User: A tryptophan near the N terminus marks one end of a largely strand-built site on my target, a blue (type 1) copper domain-containing protein from Actinomycetes. The binder is an 86-residue minibinder.

Target: MANAWAAQGNTYSLHTGDPGAAGTANEATGGGYSRQNTTWGSASAGTVTGSQITFTVVAGSYTHMCRWNGSTLLNVFDTTDAIVNPAGEVKVTPSYTYTGD

Starting design: SDKETFSANLEYPGGTIELSITEDLDTGEMTGNLSVSTPDGKKEVDAKITKDGDYLKVYDEKNNKEAKAKGKTMSAAQKAVLKLLQ

Backbone model:
Amino acid sequence: MANAWAAQGNTYSLHTGDPGAAGTANEATGGGYSRQNTTWGSASAGTVTGSQITFTVVAGSYTHMCRWNGSTLLNVFDTTDAIVNPAGEVKVTPSYTYTGD
Amino acid sequence: SDKETFSANLEYPGGTIELSITEDLDTGEMTGNLSVSTPDGKKEVDAKITKDGDYLKVYDEKNNKEAKAKGKTMSAAQKAVLKLLQ
């Protein structure tokens, strides 16, 4: 399950607010920001871990991330609490675990 | 029962946030941990996240402070953490 979840996509975007249903609202802008690609490891004990990715951003409050396959939205995460002041980098190491019976 | 865990380690000039949230997909129960550290590794927040009815509670064991926000999502946990940080 975790390997299949990871294989769906590896691209992340960073957002200052609710990305909306299409995942494009409130995306970070400026400061050299671009979407970043992680490299997923193989699942071990139901867990996959992505390589650390680095967003370069202006000062702000970054509250959401989205995961993508190209331009296809896969997931919206409302769990990023990075308050960046002054402008700088947010480095994210994402991980996912599925346990099922 | 099926469970999902989202975890993230966020590093930025102001420090490090470590977050781990587990949801039981059958019951909707949530548990988790939040740690906030300075750039030199000093923990300033070390908190447990639990579900309490329609609320998510964040209890900061480091400072013996508690906050909660209505909801069962990470957005609710985020709101509770903001109350702790003032």

How do they meet?

Reply: All structures and binding changes here are computed predictions, not laboratory measurements. The binder's first strand pairs with a target strand, with binder K3, T5, S7, N9 and E11 making backbone hydrogen bonds to target T99, T97, S95, T93 and K91. The binder's helix lies by target D78 and D81.

User: With the start as the running best, what do the binder substitutions T5K and L10E do?

Reply: They are predicted to destabilize the complex severely. Binder T5 originally pairs with target T97, and L10 grazes target A82, V90, K91 and V92. The mutant has no reliable pose, but a carboxylate plausibly suits that mostly nonpolar patch poorly.

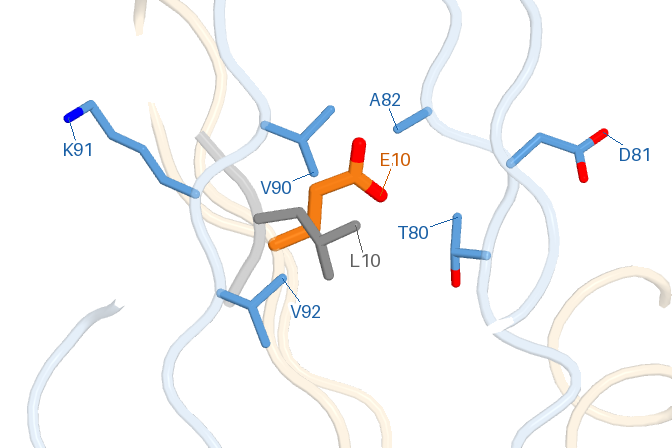
L10E near target A82, V90 and V92, with the old side chain gray, the new one orange and target residues blue. Throughout, dashed lines are the polar contacts of just the one model drawn; the text follows the consensus of the predictions, so the two can differ.

User: What about L10A with E11S?

Reply: Predicted affinity decreases sharply, and the binder cannot be placed with confidence. Alanine shortens the side chain facing target V90 and V92, while serine replaces the residue paired with target K91. Either could loosen this end of the strand.

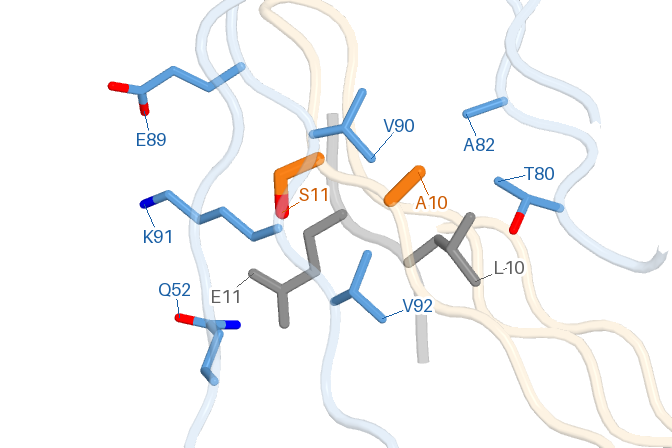
L10A and E11S, overlaid on the earlier pose, near target V90, K91 and V92.

User: And T5L with N9I?

Reply: This pair is predicted to diminish binding greatly. The original residues bond to target T97 and T93 through backbone atoms that leucine and isoleucine also have. With no dependable mutant pose, the contacts leave the loss unexplained.

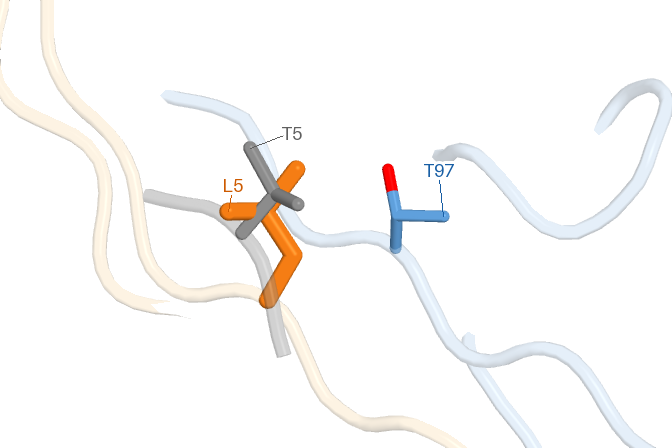
T5L beside target T97.

User: How do E4R and E11Q fare?

Reply: They are predicted to destabilize the complex strongly, leaving its geometry uncertain. Binder E4 starts out resting on target Y96 and hydrogen-bonding to it, and arginine cannot accept a bond as glutamate can. Glutamine also removes a negative charge opposite target K91, so both may contribute.

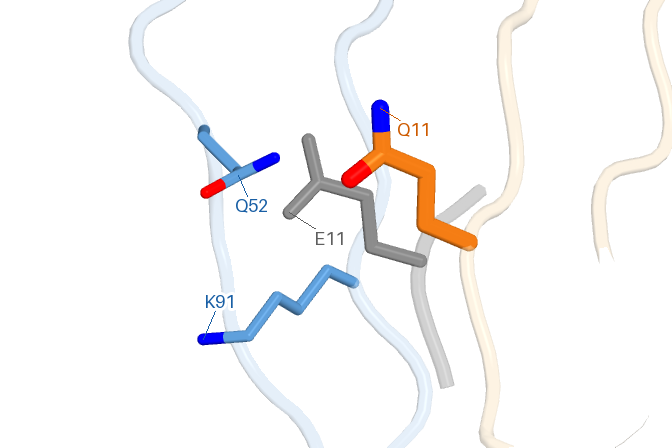
E11Q beside target Q52 and K91.

User: What happens with F6G and S75M?

Reply: Predicted affinity decreases steeply, with no trustworthy pose. Glycine removes the ring lying against target F77 and probably makes the strand floppier. Methionine replaces a helix serine whose backbone bonds to target D78, and its share cannot be separated.

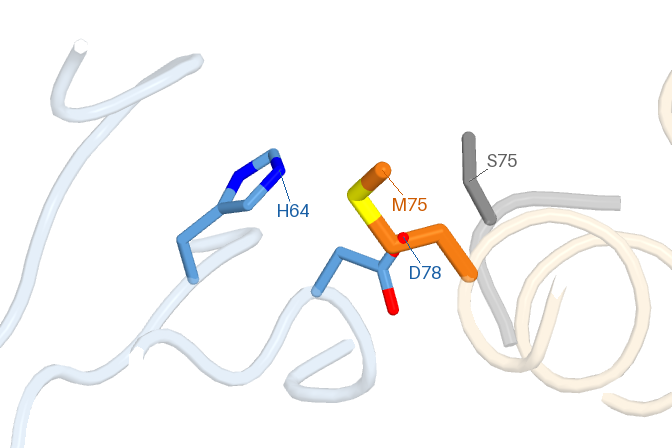
S75M, overlaid on the earlier pose, near target H64 and D78.

User: And T5F with Q78N?

Reply: These are predicted to diminish binding plainly, and the new contacts are uncertain. Phenylalanine adds bulk opposite target T97. In the binder's helix, the shorter asparagine may fall short of the hydrogen bond that Q78 makes to target D81.

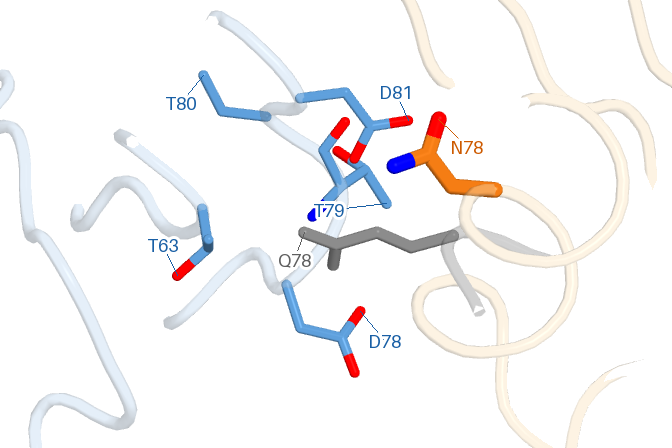
Q78N, overlaid on the earlier pose, near target D78 and D81.

User: What do K3F and E4L do?

Reply: Predicted affinity is about unchanged, so neither is kept. Binder F3 retains the backbone bond to target T99 and also leans on it, while L4 trades target Y96 for W5. Binder L25, Q78 and L82 gain packing, but M74 and S75 lose their hold on target D78. The gains and losses may cancel.

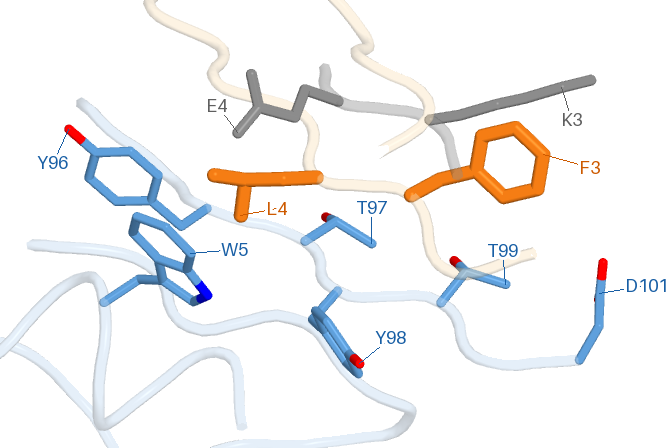
K3F and E4L near target W5, Y96 and T99.

User: How about E4Y with S75K?

Reply: The substitutions are predicted to destabilize the complex greatly, and no credible pose emerges. Tyrosine may crowd target Y96, where glutamate makes a hydrogen bond. Lysine alters the helix position bonded to target D78.

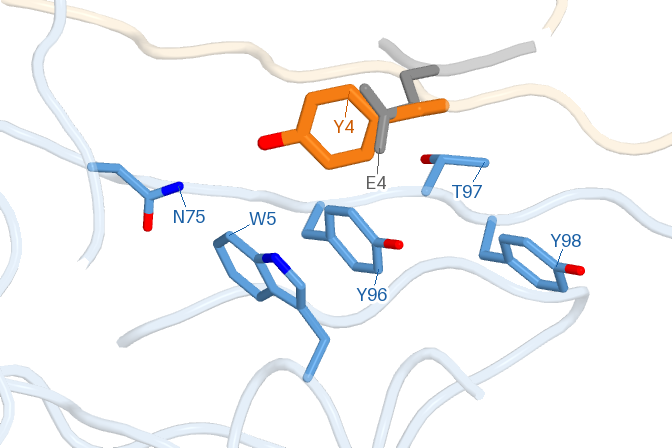
E4Y near target W5, Y96 and Y98.

User: And F6Y with Q78Y?

Reply: Predicted affinity holds roughly level, and the start remains the running best. Binder Y6 touches target W5 and Y96 as well as F77, while Y78 exchanges the bond to target D81 for packing against F77 and D78. Binder K79 and L82 replace M74 and S75 at target D78. The rings seem to fit, without net benefit.

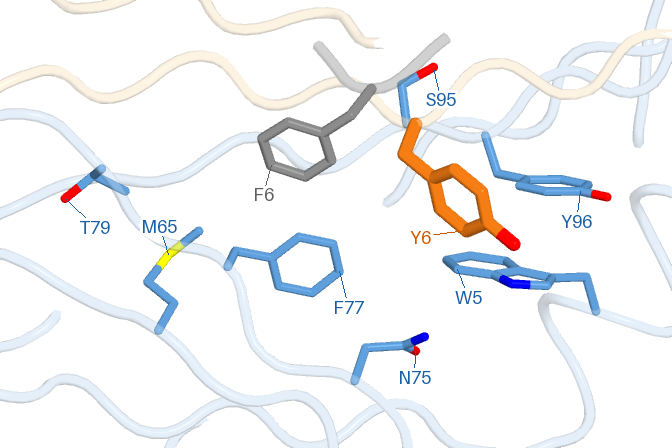
F6Y among target W5, F77 and Y96.

User: What about D2E with S75K?

Reply: Predicted affinity barely moves, so the pair is not carried forward. Binder E2 keeps aspartate's hydrogen bond and packing with target Y98. Binder K75 loses the backbone bond to target D78, only brushing it and H64. Since lysine is tolerated here, E4Y looks the likelier culprit in the earlier S75K mutant.

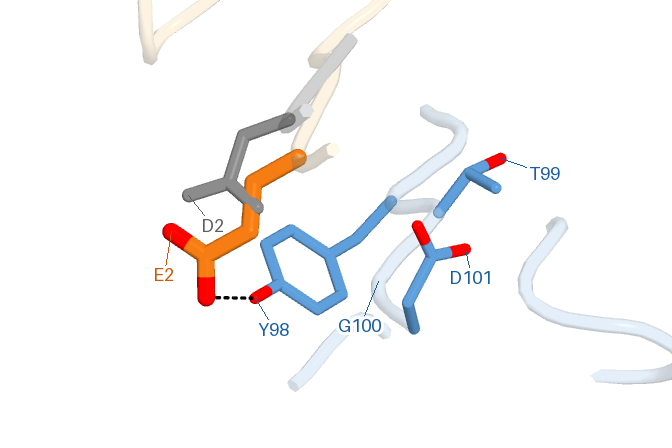
D2E near target Y98 and D101.

User: How do E11Y and L19G fare?

Reply: They are predicted to diminish binding drastically, with no reliable placement. Tyrosine removes the charge opposite target K91. Binder L19, in the second strand, hardly reaches target T79, so any harm from glycine may come through the binder's own fold.

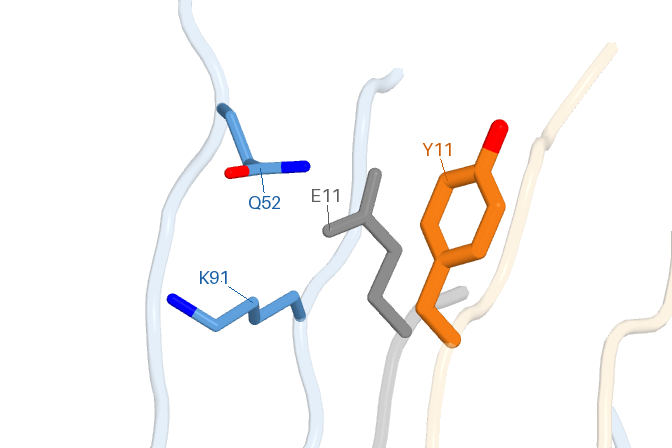
E11Y beside target Q52 and K91.

User: And E11P with I17R?

Reply: Predicted affinity decreases heavily, and the pose is unresolved. Proline lacks an amide hydrogen and fits strands poorly, so it probably disrupts pairing with target K91. Arginine replaces a second-strand isoleucine resting on target A82, with an unknown effect of its own.

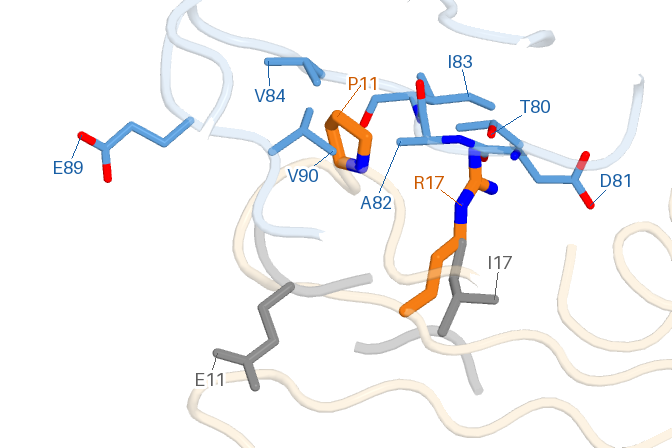
E11P and I17R, overlaid on the earlier pose, near target A82 and V90.

User: What happens with F6I and L10E?

Reply: Together they are predicted to destabilize the complex severely. No pose is dependable, but isoleucine takes away the aromatic partner of target F77, and glutamate again brings charge toward target V90 and V92. Both could weaken nonpolar packing.

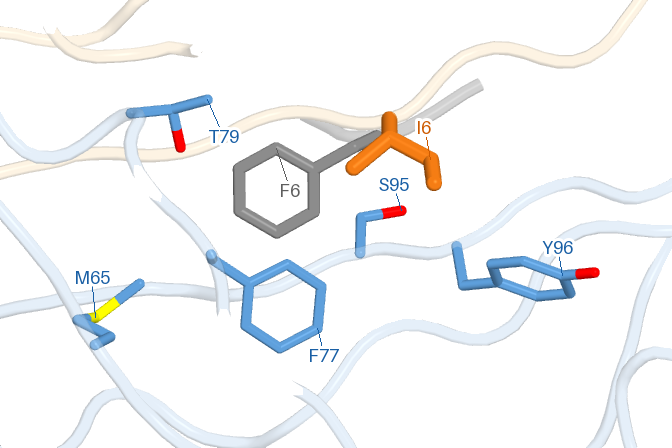
F6I, overlaid on the earlier pose, near target F77 and Y96.

User: What do E4W and S75F do?

Reply: They are predicted to diminish binding clearly, leaving the new contacts uncertain. Large rings replace smaller polar residues bonded to target Y96 and D78. Together with E4Y, this hints that binder position 4 handles aromatic bulk poorly.

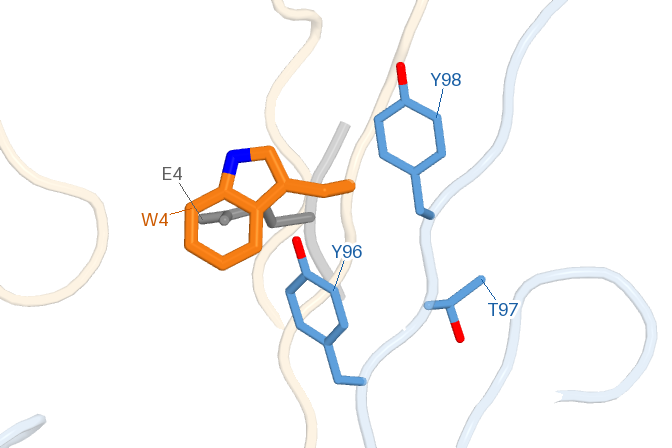
E4W near target Y96 and Y98.

User: And L10E with S75H?

Reply: A large decrease in predicted affinity follows, without a settled pose. Histidine puts a ring in the binder's helix, where serine bonds to target D78. Every mutant carrying L10E fares very poorly, suggesting that charge is unwelcome by the target's valines, though the substitution never appears alone.

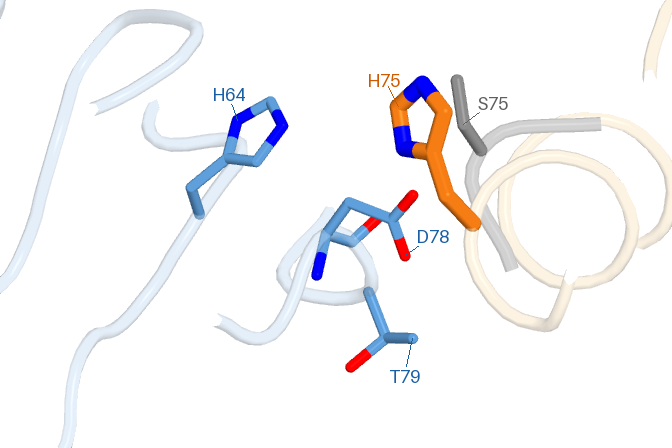
S75H, overlaid on the earlier pose, near target H64 and D78.

User: How about A8F with L82Q?

Reply: This mutant is predicted to boost binding and becomes the running best. Binder A8 scarcely reaches target T93, whereas F8 nestles against the target's Y12, M65, F77, T79 and P94, apparently filling a hollow. Neither residue at binder position 82 holds a steady contact, so the ring is the likelier cause, though it is not isolated. Binder M74 also engages target T80, and S75 switches from target D78 to D81.

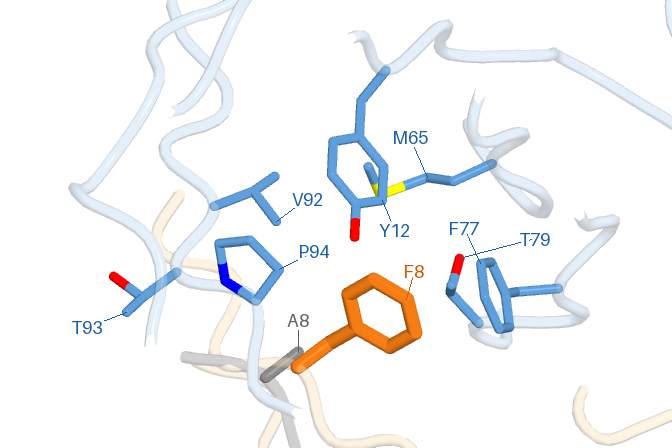
A8F among target Y12, M65, F77, T79 and P94.

User: On that background, what do D2E and I17K do?

Reply: They are predicted to stabilize the complex greatly, and both join the running best. Binder E2 preserves the contacts with target Y98, while K17 exchanges packing on target T80 and A82 for a hydrogen bond to the T79 backbone. Binder S1 now pairs with target D101, and L10 settles against target T79 and V92, although F8 loses target Y12, F77 and P94. The earlier D2E mutant is neutral, which points tentatively to I17K.

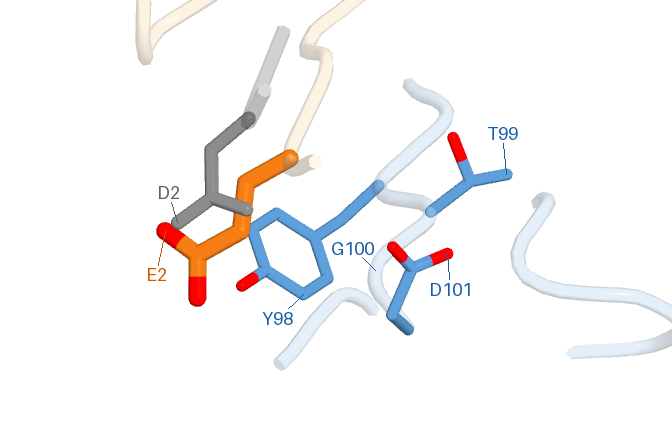
D2E near target Y98, T99 and D101.

User: And F6M with K79F?

Reply: Predicted affinity decreases, so the running best stands. Binder M6 still meets target W5, F77 and Y96, and binder F79 still meets target D78. Binder F8 gains packing while S7 and L10 lose some. Methionine may match the aromatic cluster less well, and phenylalanine removes a positive charge beside an aspartate.

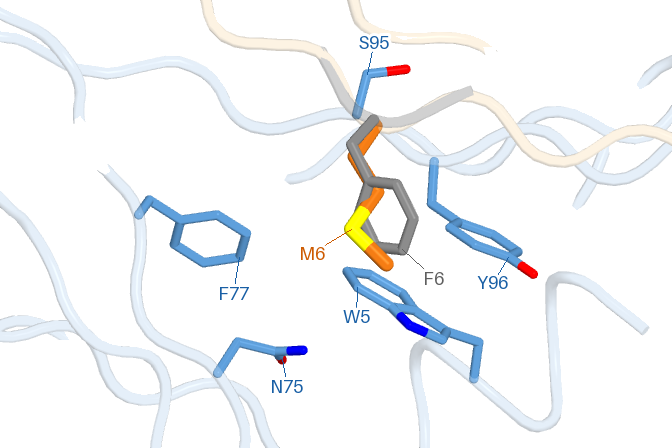
F6M among target W5, F77 and Y96.

User: Which design is best overall?

Reply: The one carrying D2E, A8F, I17K and L82Q, with a confidently modelled interface and predicted affinity far above the start.

Final design: SEKETFSFNLEYPGGTKELSITEDLDTGEMTGNLSVSTPDGKKEVDAKITKDGDYLKVYDEKNNKEAKAKGKTMSAAQKAVQKLLQ

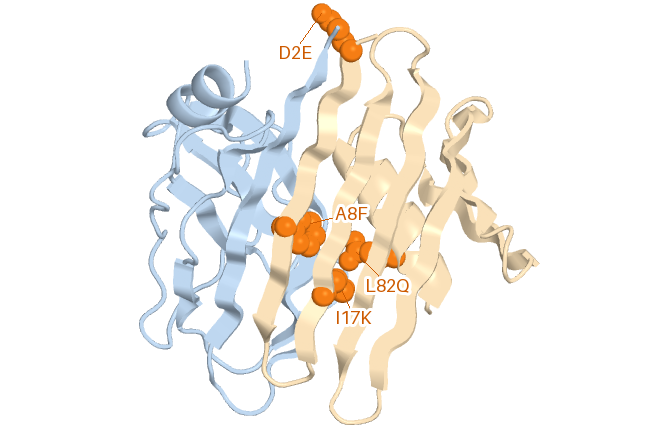
The final complex, with the target pale blue, the binder pale orange and side chains that differ from the start as orange spheres.

User: What does this target want from a binder?

Reply: The predictions favor an unbroken first strand, with the binder's odd positions from 1 to 11 pairing with the target backbone from D101 to K91. Between them, they favor acidic residues at binder positions 2 and 4 for target Y98 and Y96, an aromatic ring at 6 for target W5, F77 and Y96, phenylalanine at 8 by target M65 and T79, and leucine at 10 against target V90 and V92.

Along the target stretch from D78 to T80, they favor long polar side chains: in the final model, binder K17, Q78 and Q82 hydrogen-bond to its backbone, and K79 rests on target D78. Because substitutions come in pairs, individual warnings are inferences, but the predictions disfavor negative charge or a small residue at binder position 10, arginine or large rings at 4, loss of the ring at 6, replacement of T5 or E11, and glycine or proline within the strands.